Reading the interface of a minibinder against alkylmercury lyase

The target is alkylmercury lyase from Actinomycetes.

Target sequence: MTTQAAEAQHLVKLMRAQFGLPDLMLHLTRLLAVGQPVTVDEVAAAGGWTVDQLRTELARHPSVEWDDDGRIAGFGLTLRATRHRFTFDDRTVYAFCATDTFEFPVILGRPGVVESVCPATGQTIRVELAPDRVLSVDPPQAVVTKIRPDHPVDDVRAEICDLGSFFASPQAAGDWLTHHPDGAIAPVHEDFEITRQAITQLGWAAK

Starting binder: GMSELEIARELAALPDRAEEHPSYSDPLLEKLVAIRDGDPARAERAERRVERAIERNPSLRRFEPDVRALEELVRR

In silico complex, binder last:
Amino acid sequence: MTTQAAEAQHLVKLMRAQFGLPDLMLHLTRLLAVGQPVTVDEVAAAGGWTVDQLRTELARHPSVEWDDDGRIAGFGLTLRATRHRFTFDDRTVYAFCATDTFEFPVILGRPGVVESVCPATGQTIRVELAPDRVLSVDPPQAVVTKIRPDHPVDDVRAEICDLGSFFASPQAAGDWLTHHPDGAIAPVHEDFEITRQAITQLGWAAK
Amino acid sequence: GMSELEIARELAALPDRAEEHPSYSDPLLEKLVAIRDGDPARAERAERRVERAIERNPSLRRFEPDVRALEELVRR
């Protein structure tokens, strides 16, 4: 088994353990990508769940973003601005972390462009993605940071997503690594392929 | 007006690793975008998220003077 395949398998195992409803993130991503907050009823219908099942699951996750009308505005994919922009079909959505942006083209079956900012240098990072591959990376040595938890966490945004950023180079991520000795960095192409394999194994990849 | 990416770059330029606190800097970006767009309800929601981040890490108050300057900048 390759290192990328092992990492993808670990990510699939973690995703399955993290969420009590197996395809929650698939349906949230697809529905939110339309560009409007979604009701609990819409998500429950898409997933084939009762509203009570879905509310019980959503209550476990403090980082679910609710608007004032009780609709979901974000969870992984978000309609609220973050430093991680994804533009596709003349539409812009945002992500909780760098790696989330790699899921979107695979799940949606649409090419898109990621734009983010290196926390260390202020440099813009631009990644062009197809559903099956990275088309370009600027700067070409850009990396993503990540942690590798071995068990589910209580707050996926605070404990996982917030630690996943684009950096302009491995050198730019040096201070991050010093402050997160259990963390890792990966080149953009490598992290995209791990993510694509995981999404495919979950059965979430568009045809 | 400033683009979202320009605002994000200004936040990344804040000293002392502000961007290592995305639970603070992401809602700040949303707030600044809302102020730029004249959307007070959006700005208020983002502000509550910012306040929650400061509650968890009071040292984040050190960025408040720079943030106020950015708020004025995005208002024009």

Nothing here is measured; every structure and every change in binding is a model's prediction.

Q: What verdict would you give the binder edit R49W?

A: Neutral; predicted binding is flat. In helix 3, R49 forms a salt bridge with target E65 but sits near the target's positive R80 and R157. Tryptophan gives up both attraction and repulsion, which may offset each other, and only grazes R80. The starting design remains the parent, the best so far and the basis for each new mutant.

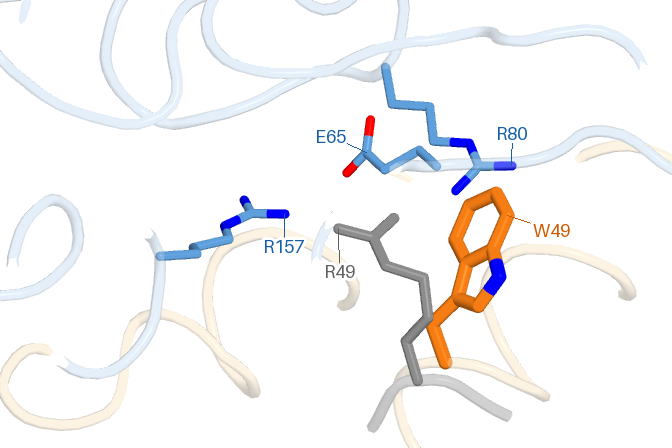
R49W, with the old side chain gray, the new one orange, and target E65, R80 and R157 blue. Here and below, any dashes link polar atoms that lie close in one sampled model; a bond that most other predictions lack is treated as absent in the text.

Q: Which word fits the R45M mutant's predicted binding: stronger or weaker?

A: Stronger. R45, also in helix 3, pairs with target D68 but lies close to target R80. Methionine loses the salt bridge and rests against both D67 and D68 of the target. Broader packing without the repulsion is probably worth more than the ion pair. R45M is kept.

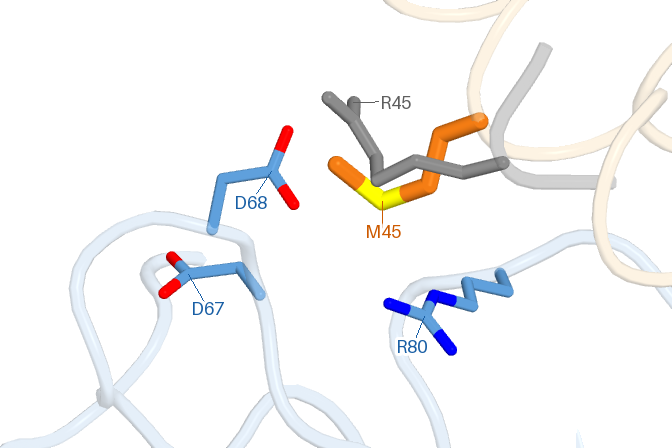
R45M with target D67, D68 and R80.

Q: What would you expect if P22A were applied to the binder?

A: Expect weaker binding. The helix 2 proline lies against target R83 and D162, while alanine reaches only D162. Binder D26 also loses its hydrogen bond and salt bridge to R83, and binder L5 leaves target T124. New hydrogen bonds from binder R9 and E19 apparently cannot compensate. Proline stays.

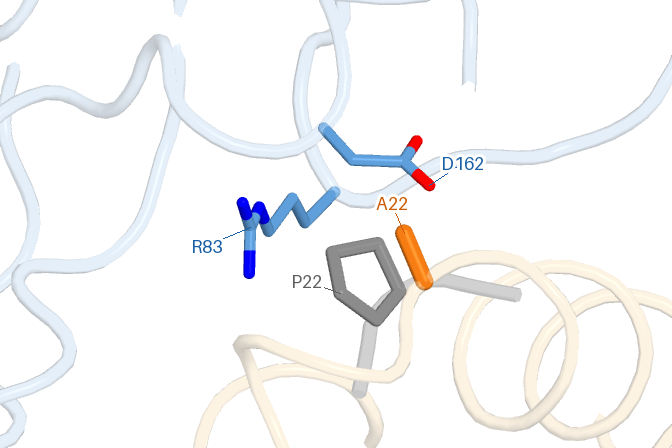
P22A with target R83 and D162.

Q: Does the L5M mutant retain, exceed or fall short of the parent's binding?

A: It is predicted to exceed it. In helix 1, leucine touches target E115 and T124; methionine keeps E115 and trades T124 for S116. Its flexible, unbranched chain may fit this target strand more comfortably. L5M is carried forward.

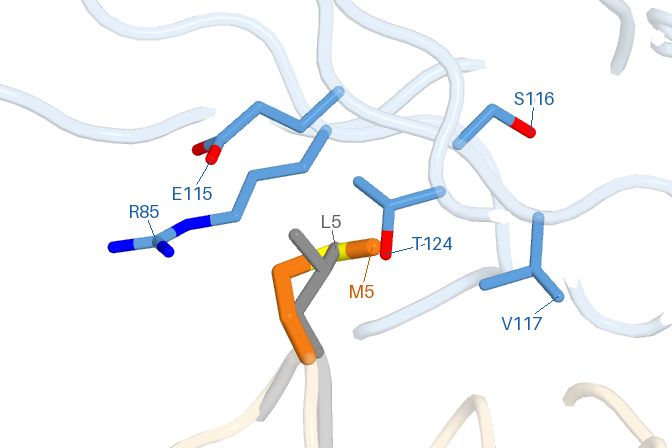
L5M with target E115, S116 and T124.

Q: Is binding diminished in the E30I mutant?

A: Yes, greatly, the model predicts. E30 in helix 2 leans on target R80 and hydrogen-bonds to the backbone of target A81. An isoleucine side chain cannot make that bond, a plausible cause, though the mutant cannot be placed reliably enough to read its contacts. The parent keeps glutamate.

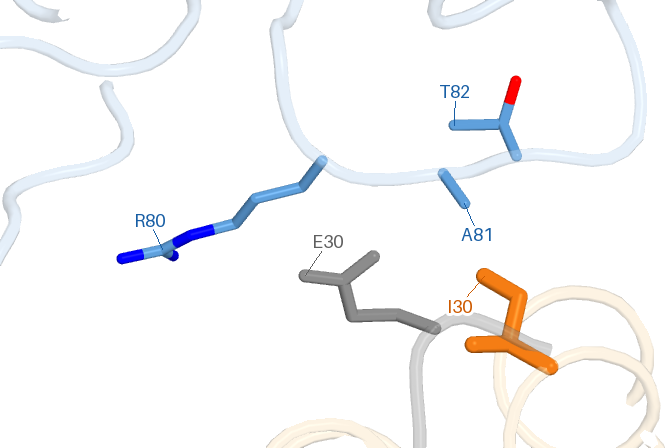
E30I with target R80, A81 and T82.

Q: How is predicted binding affected by A8L?

A: Positively. The small alanine in helix 1 hardly reaches target V117, whereas leucine settles against both V117 and target R83. It likely fills spare room, and the hydrocarbon stretch of an arginine can be a good partner for a nonpolar side chain. A8L joins the parent.

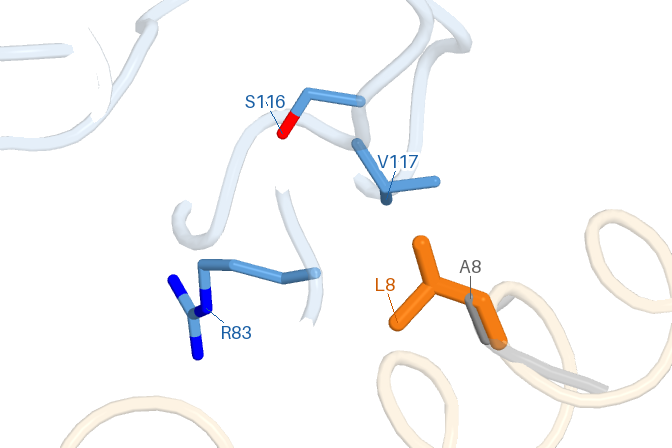
A8L with target R83, S116 and V117.

Q: What is your verdict on M45R?

A: Unfavorable; computed binding goes down. Restoring arginine in helix 3 recovers the salt bridge to target D68, but gives up target D67 and again puts positive charge beside target R80. The earlier preference holds in this newer parent, so methionine stays.

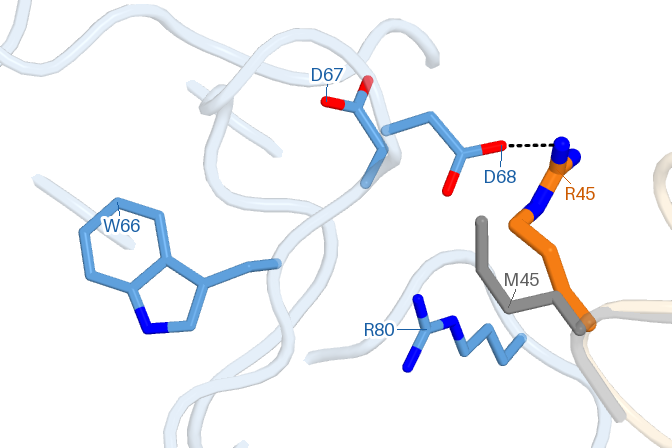
M45R with target D67, D68 and R80.

Q: Stronger or weaker: which describes the E19M mutant's modelled binding?

A: Stronger. In the parent, this loop glutamate touches target P119 and hydrogen-bonds through its backbone to target R83. Methionine loses that bond but lies against both residues, suggesting that this patch rewards nonpolar coverage. E19M is adopted, although binder M5 slips away from target S116.

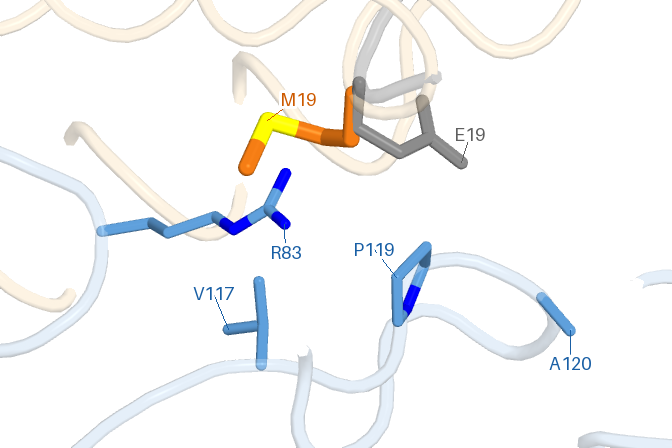
E19M with target R83 and P119.

Q: What would you expect from V33I?

A: Expect roughly unchanged binding. V33 in helix 2 has no lasting contact with the target, and the larger isoleucine merely brushes target A81. A hydrogen bond appears between binder S25 and target R83 without evident benefit. Position 33 seems peripheral, and valine remains.

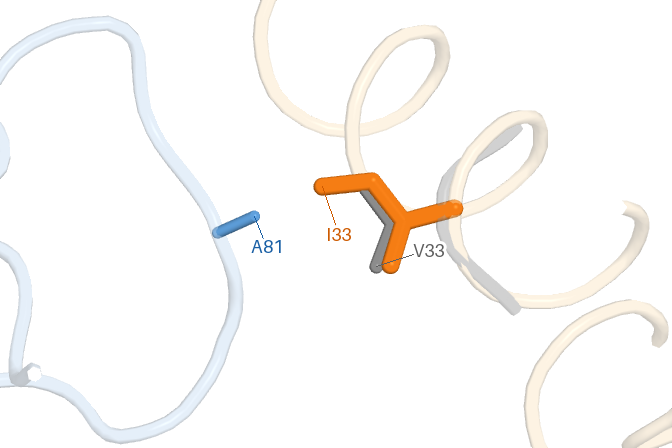
V33I with target A81.

Q: Does L29W exceed, retain or fall short of the parent's binding?

A: It falls far short in the prediction. L29 in helix 2 sits on target A81 and T82, and tryptophan extends to target R83 and Y94 as well. However, binder E30 loses its bond to the A81 backbone, and binder M45 parts from target D67 and D68. The bulky ring probably wedges other parts of the interface apart. Leucine is retained.

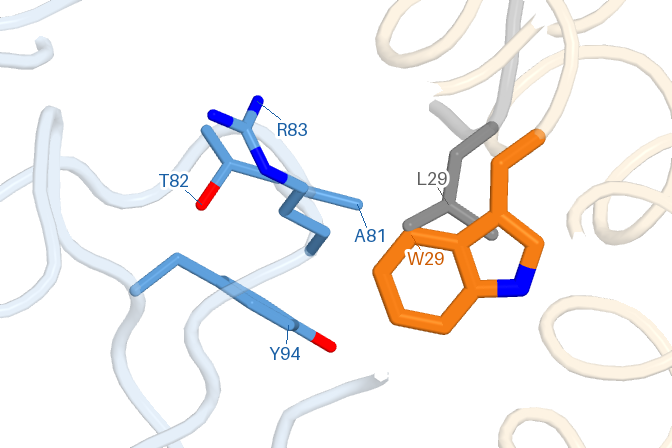
L29W with target A81, T82, R83 and Y94.

Q: Does the M5K mutant show diminished binding?

A: Yes, predicted binding is diminished. Methionine in helix 1 rests on target E115. Lysine forms a salt bridge there but also presses against the positive target R85, and that repulsion may outweigh the gain. Elsewhere, binder E20 and S25 gain contacts while binder P22 loses target R83, so the cause may not be purely local. The edit is dropped.

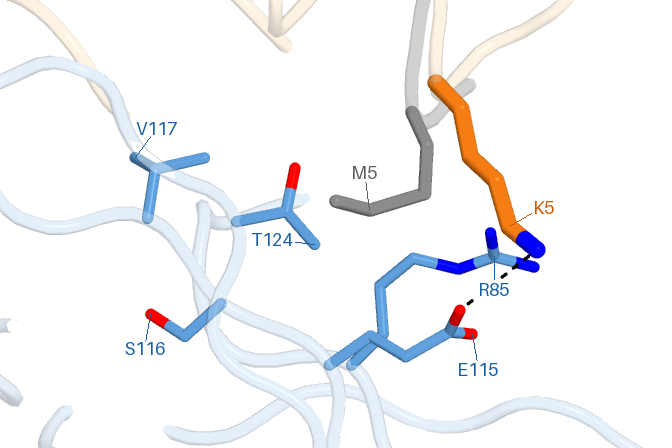
M5K with target R85 and E115.

Q: How does D26K affect binding?

A: Very negatively, by the model's account. D26 in helix 2 nestles against target T82, hydrogen-bonds to the backbone of target R83 and forms a salt bridge with target R157. The mutant yields no trustworthy bound arrangement, but reversing the charge would presumably turn attraction into repulsion. Aspartate stays.

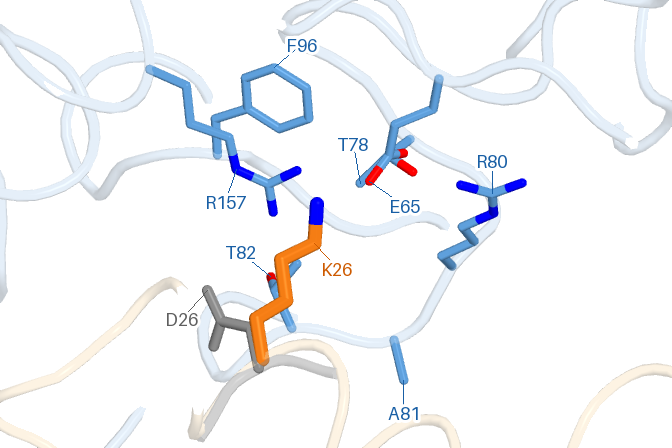
D26K, overlaid on the parent's pose, with target R80, T82 and R157.

Q: What verdict does R17K deserve?

A: Neutral; modelled binding is about level. The loop arginine forms a salt bridge with target D175, while lysine instead hydrogen-bonds to the backbone of target A120. Binder S25 also bonds to target R83. One set of polar contacts seems to replace another, and the parent is unchanged.

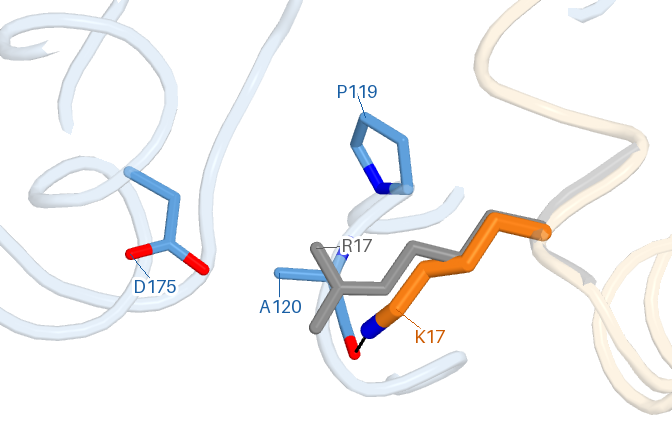
R17K with target A120 and D175.

Q: Would you call the R49Y mutant's predicted binding stronger or weaker?

A: Weaker. Like tryptophan at this helix 3 site, tyrosine forfeits the salt bridge to target E65 and only skims target R80. Hydrogen bonds gained by binder S23 and S25 do not rescue it. The parents differ, and the contacts do not explain why only tyrosine carries a cost. Arginine remains.

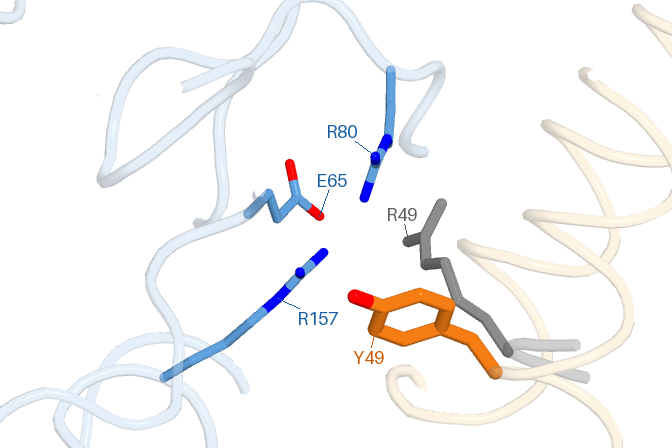
R49Y with target E65, R80 and R157.

Q: What would you expect on applying L8R?

A: Expect much weaker binding. Arginine keeps this helix 1 position in contact with target R83 and V117, and adds hydrogen bonds to the target backbone at T82 and R83. But it also crowds target R85. Confining a charge beside a like charge probably costs more than the bonds return. Leucine stays.

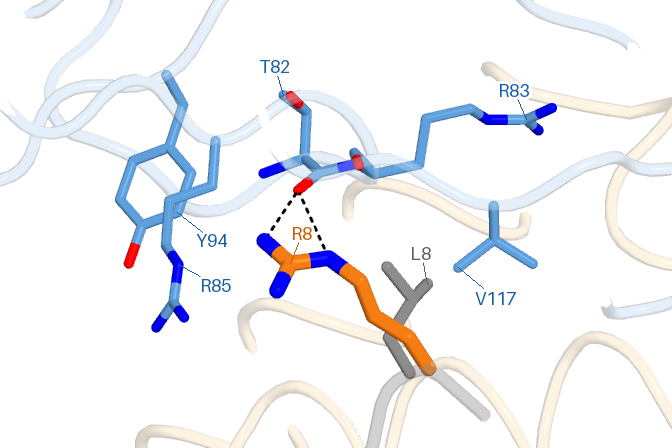
L8R with target T82, R83, R85 and V117.

Q: Does the M19D mutant retain, exceed or fall short of the parent's computed binding?

A: It falls short. Like methionine, aspartate in this loop touches target R83 and P119, and it adds a salt bridge and a backbone hydrogen bond to R83. Binder P22, however, loses its contact with R83. As with glutamate, the cost of stripping water from an acid may make it the poorer choice. Methionine is kept.

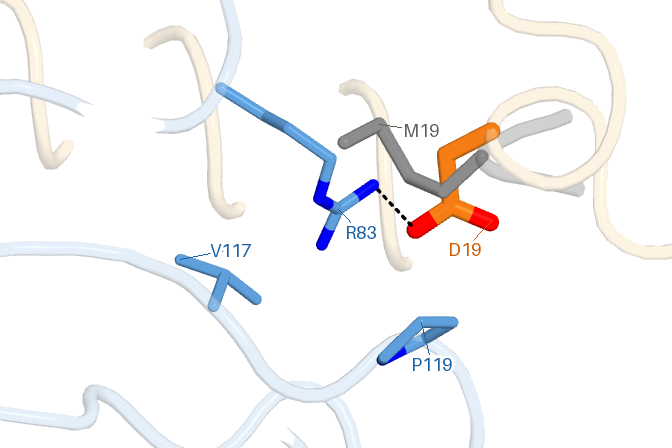
M19D with target R83, V117 and P119.

The best design overall carries L5M, A8L, E19M and R45M. It is predicted to bind far better than the start, with a confidently modelled interface.

Final binder: GMSEMEILRELAALPDRAMEHPSYSDPLLEKLVAIRDGDPARAEMAERRVERAIERNPSLRRFEPDVRALEELVRR

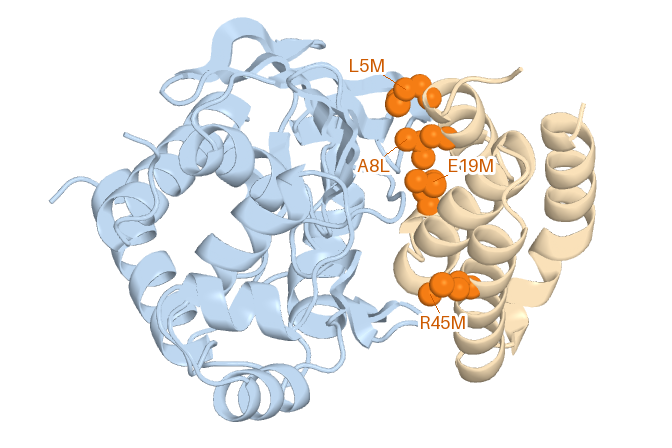
The final complex, with the target pale blue, the binder pale orange, and the side chains changed by L5M, A8L, E19M and R45M as orange spheres.

The predictions favor a binder whose helix 2 holds the target loop from R80 to R83. That means acidic D26 and E30 bonding to the target backbone, proline at 22, and leucine rather than a bulky ring at 29. Arginine at binder position 49, paired with target E65, is bettered by neither aromatic replacement, while positions 17 and 33 tolerate conservative edits. Binder E4, R9 and R48 also make polar contacts, though their importance is untested.

Around that core, the predictions favor medium-sized nonpolar side chains: methionine at 5 against target E115, leucine at 8 against target R83 and V117, methionine at 19 against target R83 and P119, and methionine at 45 against target D67 and D68. They disfavor an acid at binder position 19 and positive charge at 5, 8, 26 and 45, all near target arginines. On this surface, gaining a salt bridge is no guarantee of better predicted binding.